# Side-chain recognition between a minibinder and a DjlA-type domain

The target is a co-chaperone DjlA N-terminal domain-containing protein from Cytophagales.

Target sequence: MKKKNQSLLYFKNLYLVALADGKITREETTLLDEFAHKMGITPQEKEVVRENANFMEFFVPREMKDRLQHLESLIQMMTIDGEIHEKEYRLCLNYANRSGCDQLVLDMLIEKVAEGKH

Starting binder sequence: MSEEEAFRLFKARARRFIRKWLGLEGASDEELNRMIERFAEKKPRAFEALFADFLRKLREAAQ

Here is the predicted structure of the unmutated complex.
Amino acid sequence: MKKKNQSLLYFKNLYLVALADGKITREETTLLDEFAHKMGITPQEKEVVRENANFMEFFVPREMKDRLQHLESLIQMMTIDGEIHEKEYRLCLNYANRSGCDQLVLDMLIEKVAEGKH
Amino acid sequence: MSEEEAFRLFKARARRFIRKWLGLEGASDEELNRMIERFAEKKPRAFEALFADFLRKLREAAQ
Repeated sequence: MKKKNQSLLYFKNLYLVALADGKITREETTLLDEFAHKMGITPQEKEVVRENANFMEFFVPREMKDRLQHLESLIQMMTIDGEIHEKEYRLCLNYANRSGCDQLVLDMLIEKVAEGKH
Repeated sequence: MSEEEAFRLFKARARRFIRKWLGLEGASDEELNRMIERFAEKKPRAFEALFADFLRKLREAAQ
């Protein structure tokens, strides 16, 4: 199913950001489960993503609205624990550049999300 | 190219991305310039790095 396969690719991207530093925190696990629920990702499908998480290239959707929505989700994952780790930032920047976003705008979005949390 | 002219180009480019990615298509240039300037004041080292990278790319394109 193409729509389901695209959701799995989004979940993989989120998982790659969470795993960027070699550990997935409790906060990141909770957020990943929330995204999985919203996307209709089953426990079996989560295991498939985990087993294949060593893919290094991000999926970038074709439509602008999807690119923006997913970028916001990646930023949420990167910022969930209150610290921004360099490897996570580099992955989000790679996605942003491939999506046609600018680094200034990425940094503005990150600031907006950070201000909204505390 | 002068630094002043480069900064105007930087802001013009940045405004296009801000409108598109932050959903501010109806915002004035003045409003968006203030947003850019506020970011530069709040994060001066990050802004200087972005502007330096922009200048480098401009010089490469001119050669």

All structures and binding outcomes here are computed predictions, not measurements.

## 1. Trp21→Tyr + Met35→Leu

The starting binder serves as the reference, meaning the best design so far. Its Trp21, on helix 1, lies against target Met64, Arg67, Leu68, Leu71, Ser99, Gly100, Cys101 and Val105 and hydrogen-bonds to the Gly100 backbone. Its Met35, on helix 2, grazes target Met108.

The calculation strongly disfavors the pair and finds no reliable binding geometry. Tyrosine probably cannot cover the surface that the larger indole spans, though the two mutations are not separated.

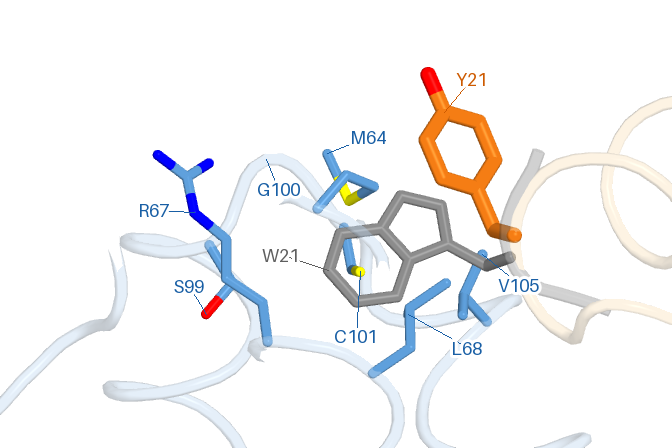
Trp21→Tyr, with the old side chain gray, the new one orange, and target residues including Met64, Leu68 and Gly100 blue. Dashes in these pictures mark polar contacts in a single prediction; the discussion ignores those that don't recur across predictions.

## 2. Phe39→Val + Leu50→Met

Binder Phe39, on helix 2, rests against target Leu104, Asp107 and Met108, while binder Leu50, on helix 3, meets target Gln103 and Leu104.

This variant is heavily disfavored, and its placement is uncertain. Short, branched valine may leave the target's nonpolar patch exposed, a loss that flexible methionine is unlikely to repair.

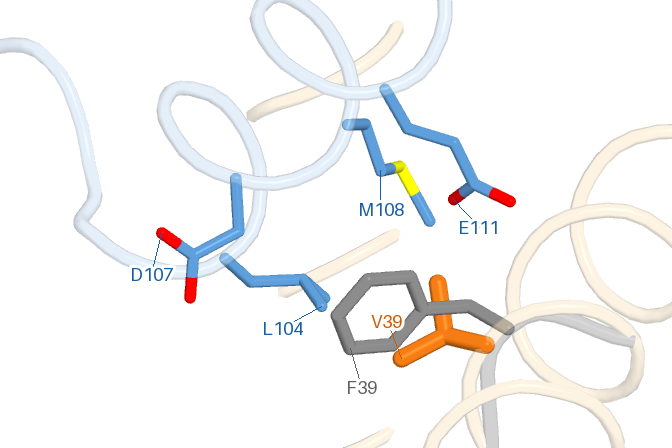
Phe39→Val, overlaid on the reference pose, beside target Leu104, Asp107 and Met108.

## 3. Ile36→Val + Phe39→Gly

Both mutations shorten side chains on the binder's helix 2. Ile36 only brushes target Leu104 and Met108, which Phe39 contacts more fully.

The calculation disfavors the result by a wide margin, with no dependable complex. Glycine removes the ring and tends to loosen helices, so both packing and folding may suffer.

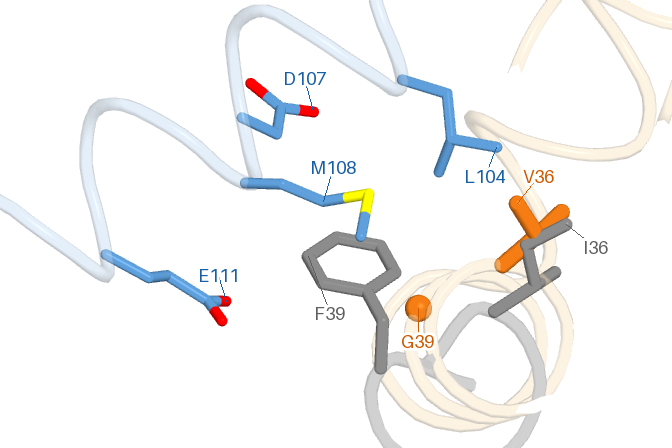
Phe39→Gly and Ile36→Val near target Leu104, Asp107 and Met108.

## 4. Ile36→Pro + Leu50→Phe

The binder's Ile36 sits at the fringe of target Leu104 and Met108, and its Leu50 lies against target Gln103 and Leu104.

The combination is strongly disfavored and cannot be placed with confidence. Proline lacks the amide hydrogen that a helix needs and could distort helix 2, obscuring any effect of the bulkier residue at position 50.

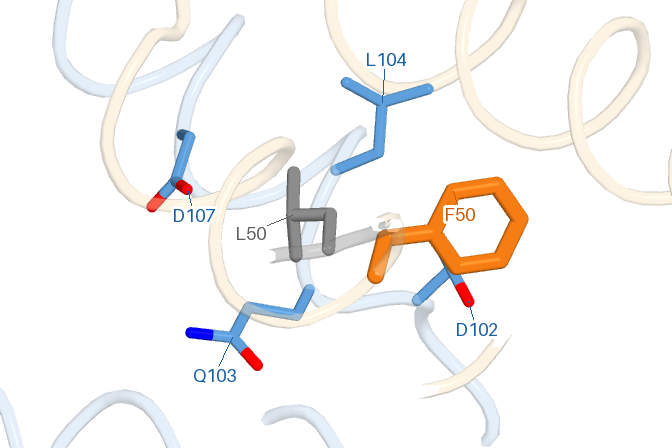
Leu50→Phe, superimposed on the reference pose, with target Gln103 and Leu104.

## 5. Arg13→Leu + Phe17→Tyr

On the binder's helix 1, Arg13 forms a salt bridge with target Asp102, and Phe17 leans on Cys101 and Asp102 in the same target loop.

The calculation comes down heavily against this pair, leaving no trustworthy contacts to inspect. Leucine cannot pair with a carboxylate, so the lost charge is a plausible cause.

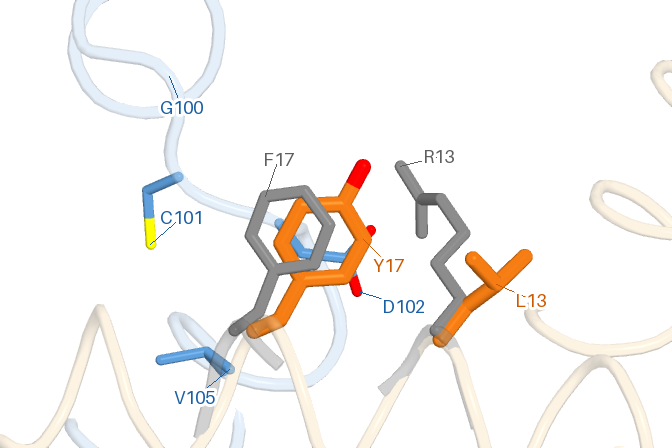
Phe17→Tyr and Arg13→Leu, laid onto the reference pose, by target Cys101 and Asp102.

## 6. Arg13→Leu + Phe17→Ile + Lys42→Ser

Binder Arg13 pairs with target Asp102, and binder Phe17 covers target Cys101 and Asp102. From helix 2, binder Lys42 makes salt bridges to target Glu111 and Glu115.

The triple mutation is sharply disfavored, and no clear binding mode emerges. Removing positive charges opposite acidic target residues probably costs attraction, and the missing ring may add to the penalty.

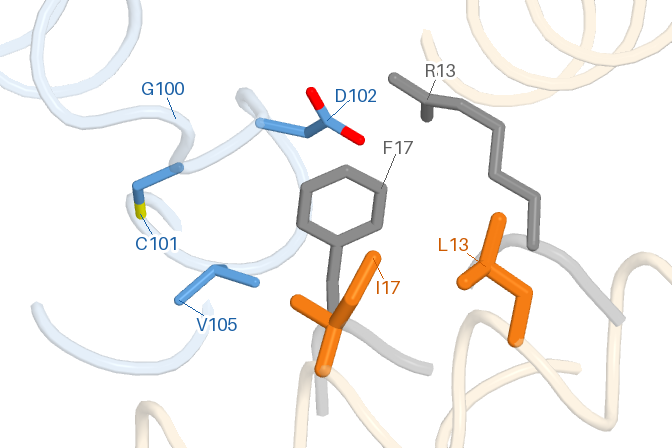
Phe17→Ile and Arg13→Leu with target Cys101, Asp102 and Val105.

## 7. Phe17→Ile + Phe39→Leu

Aliphatic side chains replace the binder rings that face target Cys101 and Asp102 (Phe17) and target Leu104, Asp107 and Met108 (Phe39).

By a large margin, the calculation favors the reference. The variant has no settled pose, but its result suggests that hydrophobicity without the appropriate shape is insufficient at one or both sites.

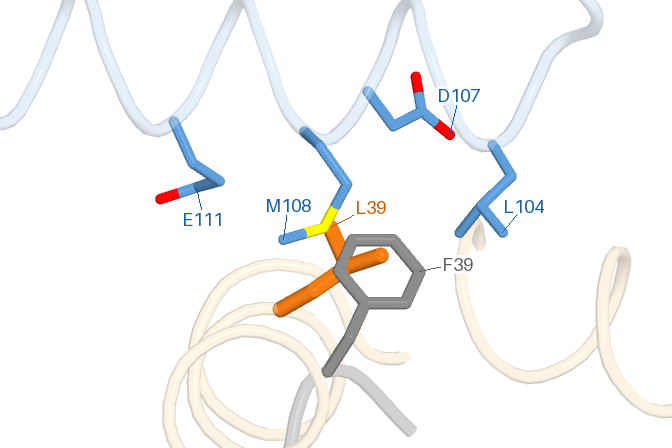
Phe39→Leu opposite target Leu104, Asp107 and Met108.

## 8. Phe10→Ile + Phe39→Arg

Binder Phe10, on helix 1, touches target Leu104. Binder Phe39 shares that leucine and extends to target Asp107 and Met108.

These mutations are strongly disfavored, and the bound arrangement is unresolved. Arginine could in principle reach nearby acidic groups, but its charge probably suits the leucine and methionine surface poorly.

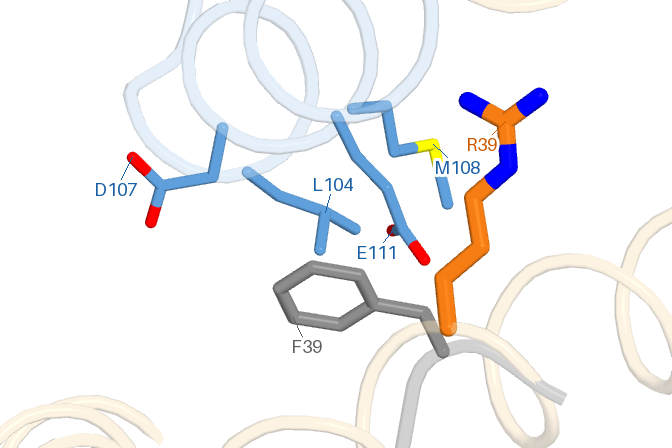
Phe39→Arg, overlaid on the reference pose, among target Leu104, Asp107, Met108 and Glu111.

## 9. Ile18→Leu + Phe39→Arg

The same arginine now accompanies a mutation at binder Ile18, on helix 1. Like Phe39, this isoleucine contacts target Met108.

The calculation disfavors the variant, though less severely than in step 8, and again gives no reliable pose. The milder penalty could reflect keeping Phe10, gaining Leu18, or both.

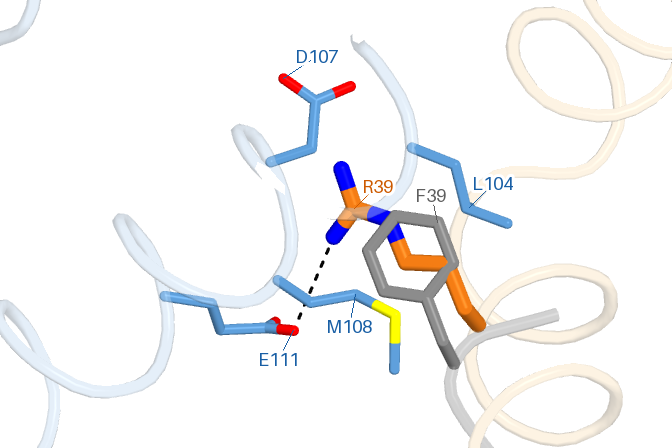
Phe39→Arg facing target Leu104, Asp107 and Met108.

## 10. Ala14→Ser + Ile18→Lys + Ile36→Thr

In the reference, binder Ala14 grazes target Leu104, binder Ile18 rests on target Met108, and binder Ile36 lightly touches both.

The set is heavily disfavored, with no credible placement on the target. Each mutation brings a polar group toward nonpolar side chains, where shedding water would probably go uncompensated.

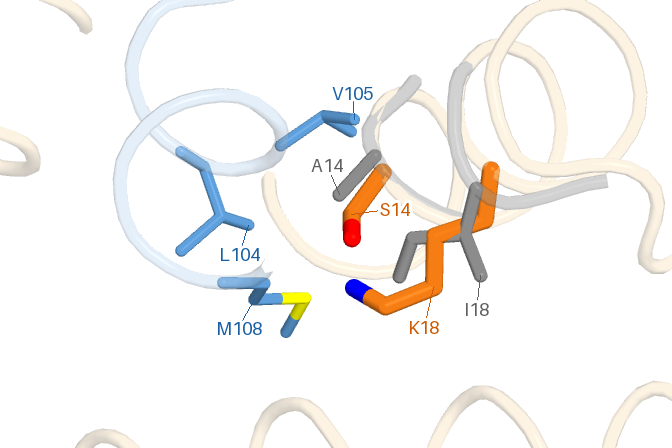
Ile18→Lys and Ala14→Ser, set onto the reference pose, near target Leu104, Val105 and Met108.

## 11. Phe10→Pro + Phe39→Ala

Both of these binder phenylalanines contact target Leu104, and Phe39 also meets target Asp107 and Met108.

The calculation strongly disfavors their replacement and cannot position the binder securely. Lost aromatic cover over the target leucine is one likely cause, and proline's disturbance of helix 1 is another.

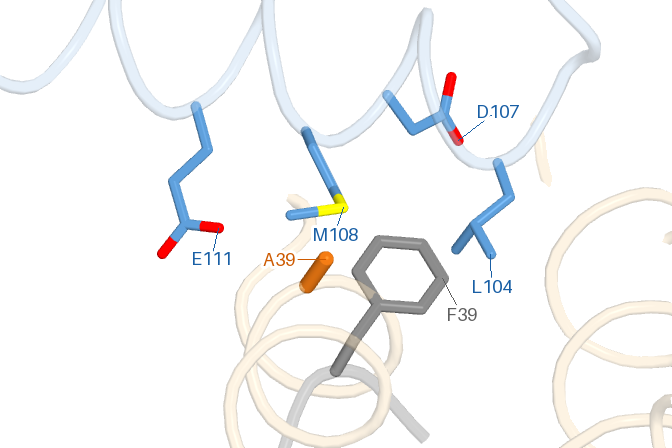
Phe39→Ala beside target Leu104, Asp107 and Met108.

## 12. Ile18→Ala + Lys20→Thr + Leu50→Met

The binder's Ile18 touches target Met108, its Lys20 on helix 1 lies along target Met64, and its Leu50 meets target Gln103 and Leu104.

This variant is disfavored, so the starting design remains the reference. No dependable pose is available, but alanine and threonine may be too short to reach the target methionines.

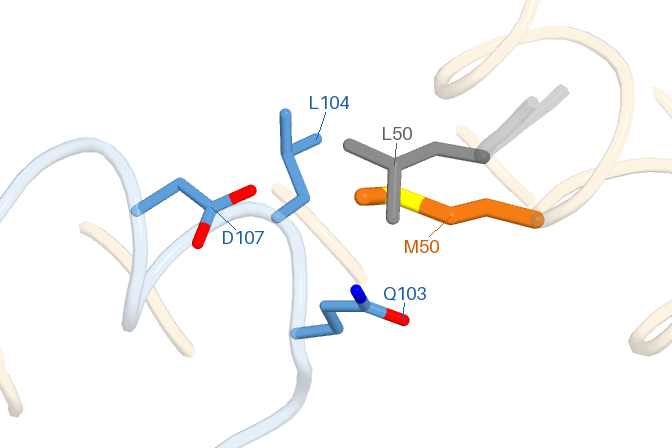
Leu50→Met with target Gln103, Leu104 and Asp107.

## 13. Phe17→Tyr + Ile18→Leu + Leu22→Phe

All three positions lie on the binder's helix 1. Phe17 contacts target Cys101 and Asp102, Ile18 contacts target Met108, and Leu22 contacts target Leu109.

The calculation favors this combination, which becomes the reference. Each new side chain keeps the old partners and adds target Val105. Phe22 also reaches target Met108 and Lys112, and binder Phe47 now touches target Leu104.

Fuller packing around the valine plausibly explains the gain, although no single mutation can be credited. Tyr17 and Leu18 both appeared in disfavored variants, which points suspicion at their earlier companions, Arg13→Leu and Phe39→Arg.

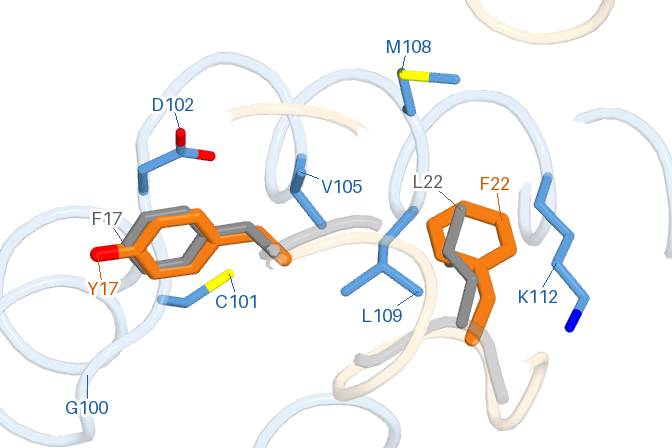
Phe17→Tyr and Leu22→Phe with target Cys101, Asp102, Val105, Met108, Leu109 and Lys112.

## 14. Tyr17→Gln + Phe39→Tyr

Binder Tyr17 lies against target Cys101, Asp102 and Val105. In this reference, binder Phe39 spans target Leu104, Asp107, Met108 and Glu111.

The pair is favored, and both mutations are carried forward. Gln17 preserves the packing and adds hydrogen bonds to the backbone of target Gly100 and Asp102, while Tyr39 keeps the neighbors that phenylalanine had. Loops often leave backbone groups free for an amide to bind, so the new bonds are a likely reason, though the tyrosine may also contribute.

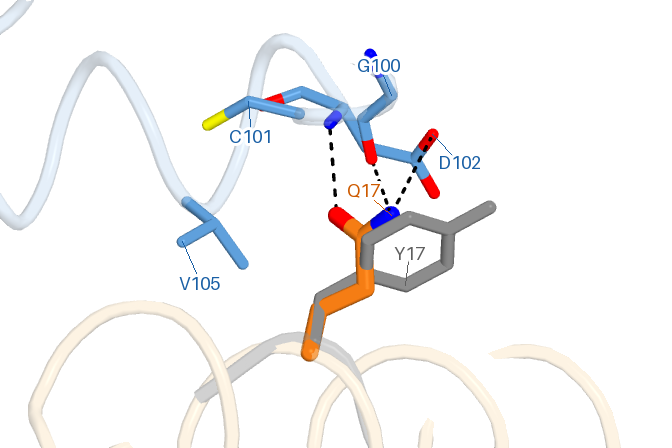
Tyr17→Gln beside target Gly100, Cys101, Asp102 and Val105.

## 15. Phe10→Arg + Trp21→Ala

Binder Phe10 touches target Leu104. Binder Trp21 sits between the target helix bearing Met64, Leu68 and Leu71 and the target stretch from Ser99 to Val105.

The calculation strongly disfavors the change and yields no convincing complex. Alanine would leave the tryptophan's pocket largely empty, and a charge beside the target leucine may compound the loss.

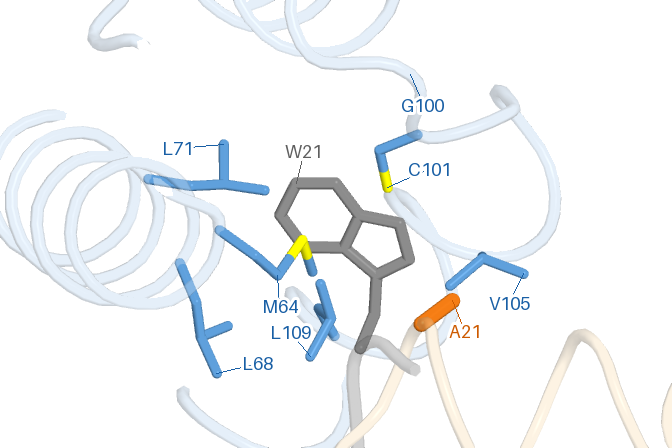
Trp21→Ala, superimposed on the reference pose, amid target Met64, Leu68, Leu71, Cys101 and Val105.

## 16. Trp21→Met + Lys42→Arg

Binder Trp21 occupies the same pocket, while binder Lys42 forms salt bridges with target Glu111 and Glu115.

The variant is disfavored. Met21 reaches only target Leu68, Cys101 and Val105, and Arg42 pairs only with target Glu111. Binder Lys20 also loses target Met64, and binder Phe22 loses target Val105. An underfilled pocket seems the main cost, with the lost salt bridge possibly adding to it.

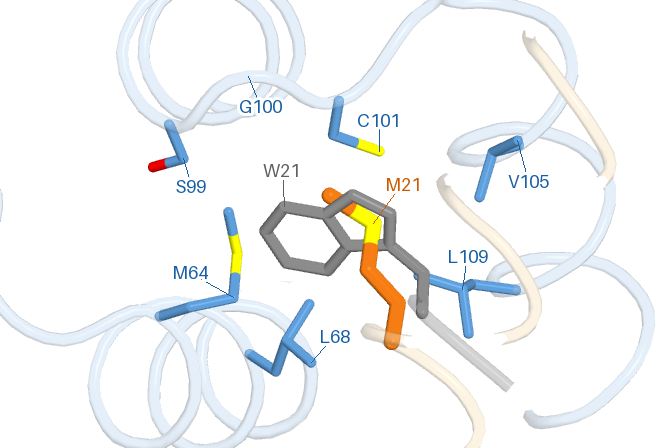
Trp21→Met among target Met64, Leu68, Cys101 and Val105.

## 17. Gln17→Leu + Lys20→Leu

Binder Gln17 hydrogen-bonds to the target backbone at Gly100 and Asp102, and binder Lys20 rests against target Met64.

The calculation is essentially indifferent, and the reference stands. Leu17 touches target Cys101 and Val105 without the hydrogen bonds, and Leu20 keeps target Met64.

Elsewhere, binder Leu18 gains target Leu104, and binder Tyr39 and Lys43 make new interactions with target Asp107. Binder Phe10, Phe22 and Lys42 lose target Leu104, Val105 and Glu115, respectively. The gains and losses may simply cancel.

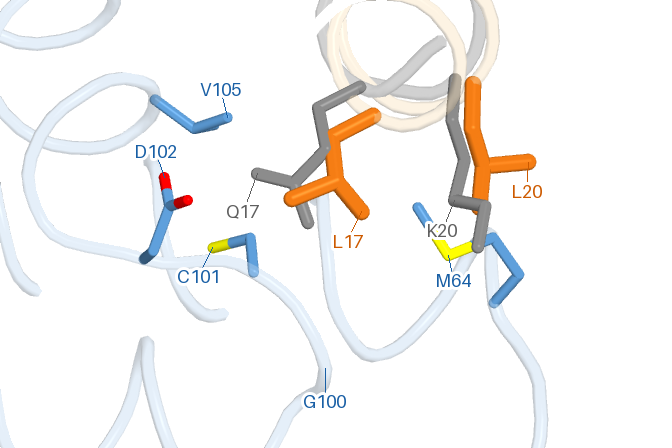
Gln17→Leu and Lys20→Leu with target Met64, Gly100, Cys101, Asp102 and Val105.

## 18. Lys20→Phe + Phe22→Leu

Binder Lys20 contacts target Met64. Binder Phe22, which here reverts to leucine, covers target Val105, Met108, Leu109 and Lys112.

Favored by the calculation, this variant becomes the reference. Phe20 contacts both Met64 and Leu68 of the target. Leu22 retains target Met108 and Leu109, and its backbone hydrogen-bonds to target Lys112.

Target Asp107 gains a hydrogen bond from binder Tyr39 and a salt bridge from binder Lys43, while binder Phe10 and Lys42 lose target Leu104 and Glu115, respectively. Similar shifts accompanied the neutral step 17, so wider nonpolar cover by Phe20 is the more appealing explanation, although it is not isolated.

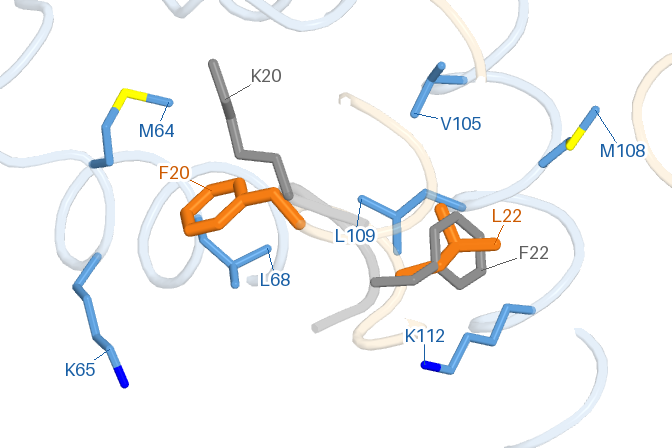
Phe22→Leu and Lys20→Phe with target Met64, Leu68, Met108, Leu109 and Lys112.

## 19. Leu18→Ile + Trp21→Ile

Binder Leu18 contacts target Val105 and Met108. Binder Trp21 fills its pocket and hydrogen-bonds to the backbone of target Gly100.

The calculation disfavors the pair. Ile18 keeps only target Met108, Ile21 keeps only target Leu68, Cys101 and Val105, and binder Tyr39 loses target Met108. Like methionine, isoleucine at position 21 lacks the indole's breadth and its hydrogen-bond donor, which probably accounts for part of the decline.

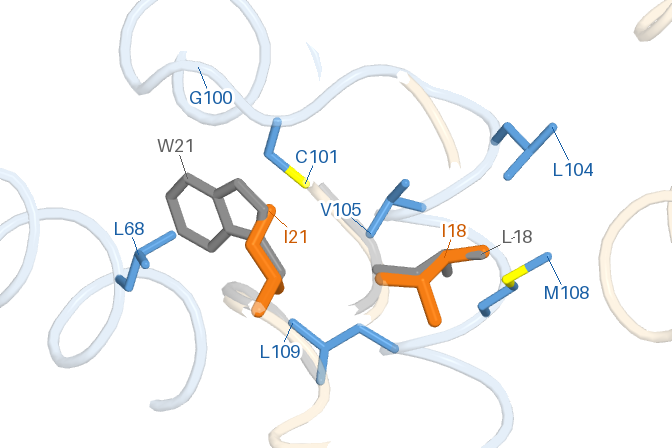
Trp21→Ile and Leu18→Ile near target Leu68, Cys101, Val105 and Met108.

## What the predictions favor at this target

The best design is the variant from step 18, which is strongly favored over the start and has a confidently predicted interface. Its net mutations are Phe17→Gln + Ile18→Leu + Lys20→Phe + Phe39→Tyr.

Final binder sequence: MSEEEAFRLFKARARRQLRFWLGLEGASDEELNRMIERYAEKKPRAFEALFADFLRKLREAAQ

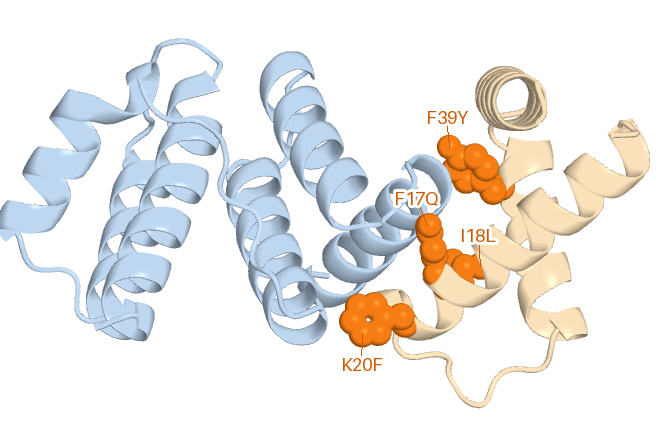
The whole final complex, with the target pale blue, the binder pale orange, and side chains that differ from the start as orange spheres.

The predictions favor a nonpolar interface built around tryptophan at binder position 21, which reaches from target Met64 and Leu71 across to Val105 and bonds to the Gly100 backbone. Beside it, the preferred design has phenylalanine at 20 over target Met64 and Leu68, and leucine at 18 over target Val105 and Met108. Both leucine and phenylalanine at 22 appear in favored designs, against target Leu109.

A second patch, target Leu104 and Met108, appears to want an aromatic ring at binder position 39, where tyrosine can also hydrogen-bond to target Asp107. Binder Met35, Phe47 and Leu50 complete the cover.

Around these patches, the favored design matches polar groups: binder Arg13 with target Asp102, binder Lys43 with target Asp107, and binder Gln17 with the target loop backbone. Position 17 has some latitude, since leucine there fares about equally when paired with Leu20.

The calculation argues against smaller residues at binder position 21, nonaromatic ones at 39, loss of the charge at 13, polar groups at 14, 18 and 36 together, and proline or glycine within the contacting helices. Because every step combines mutations, these preferences are inferences from the series as a whole.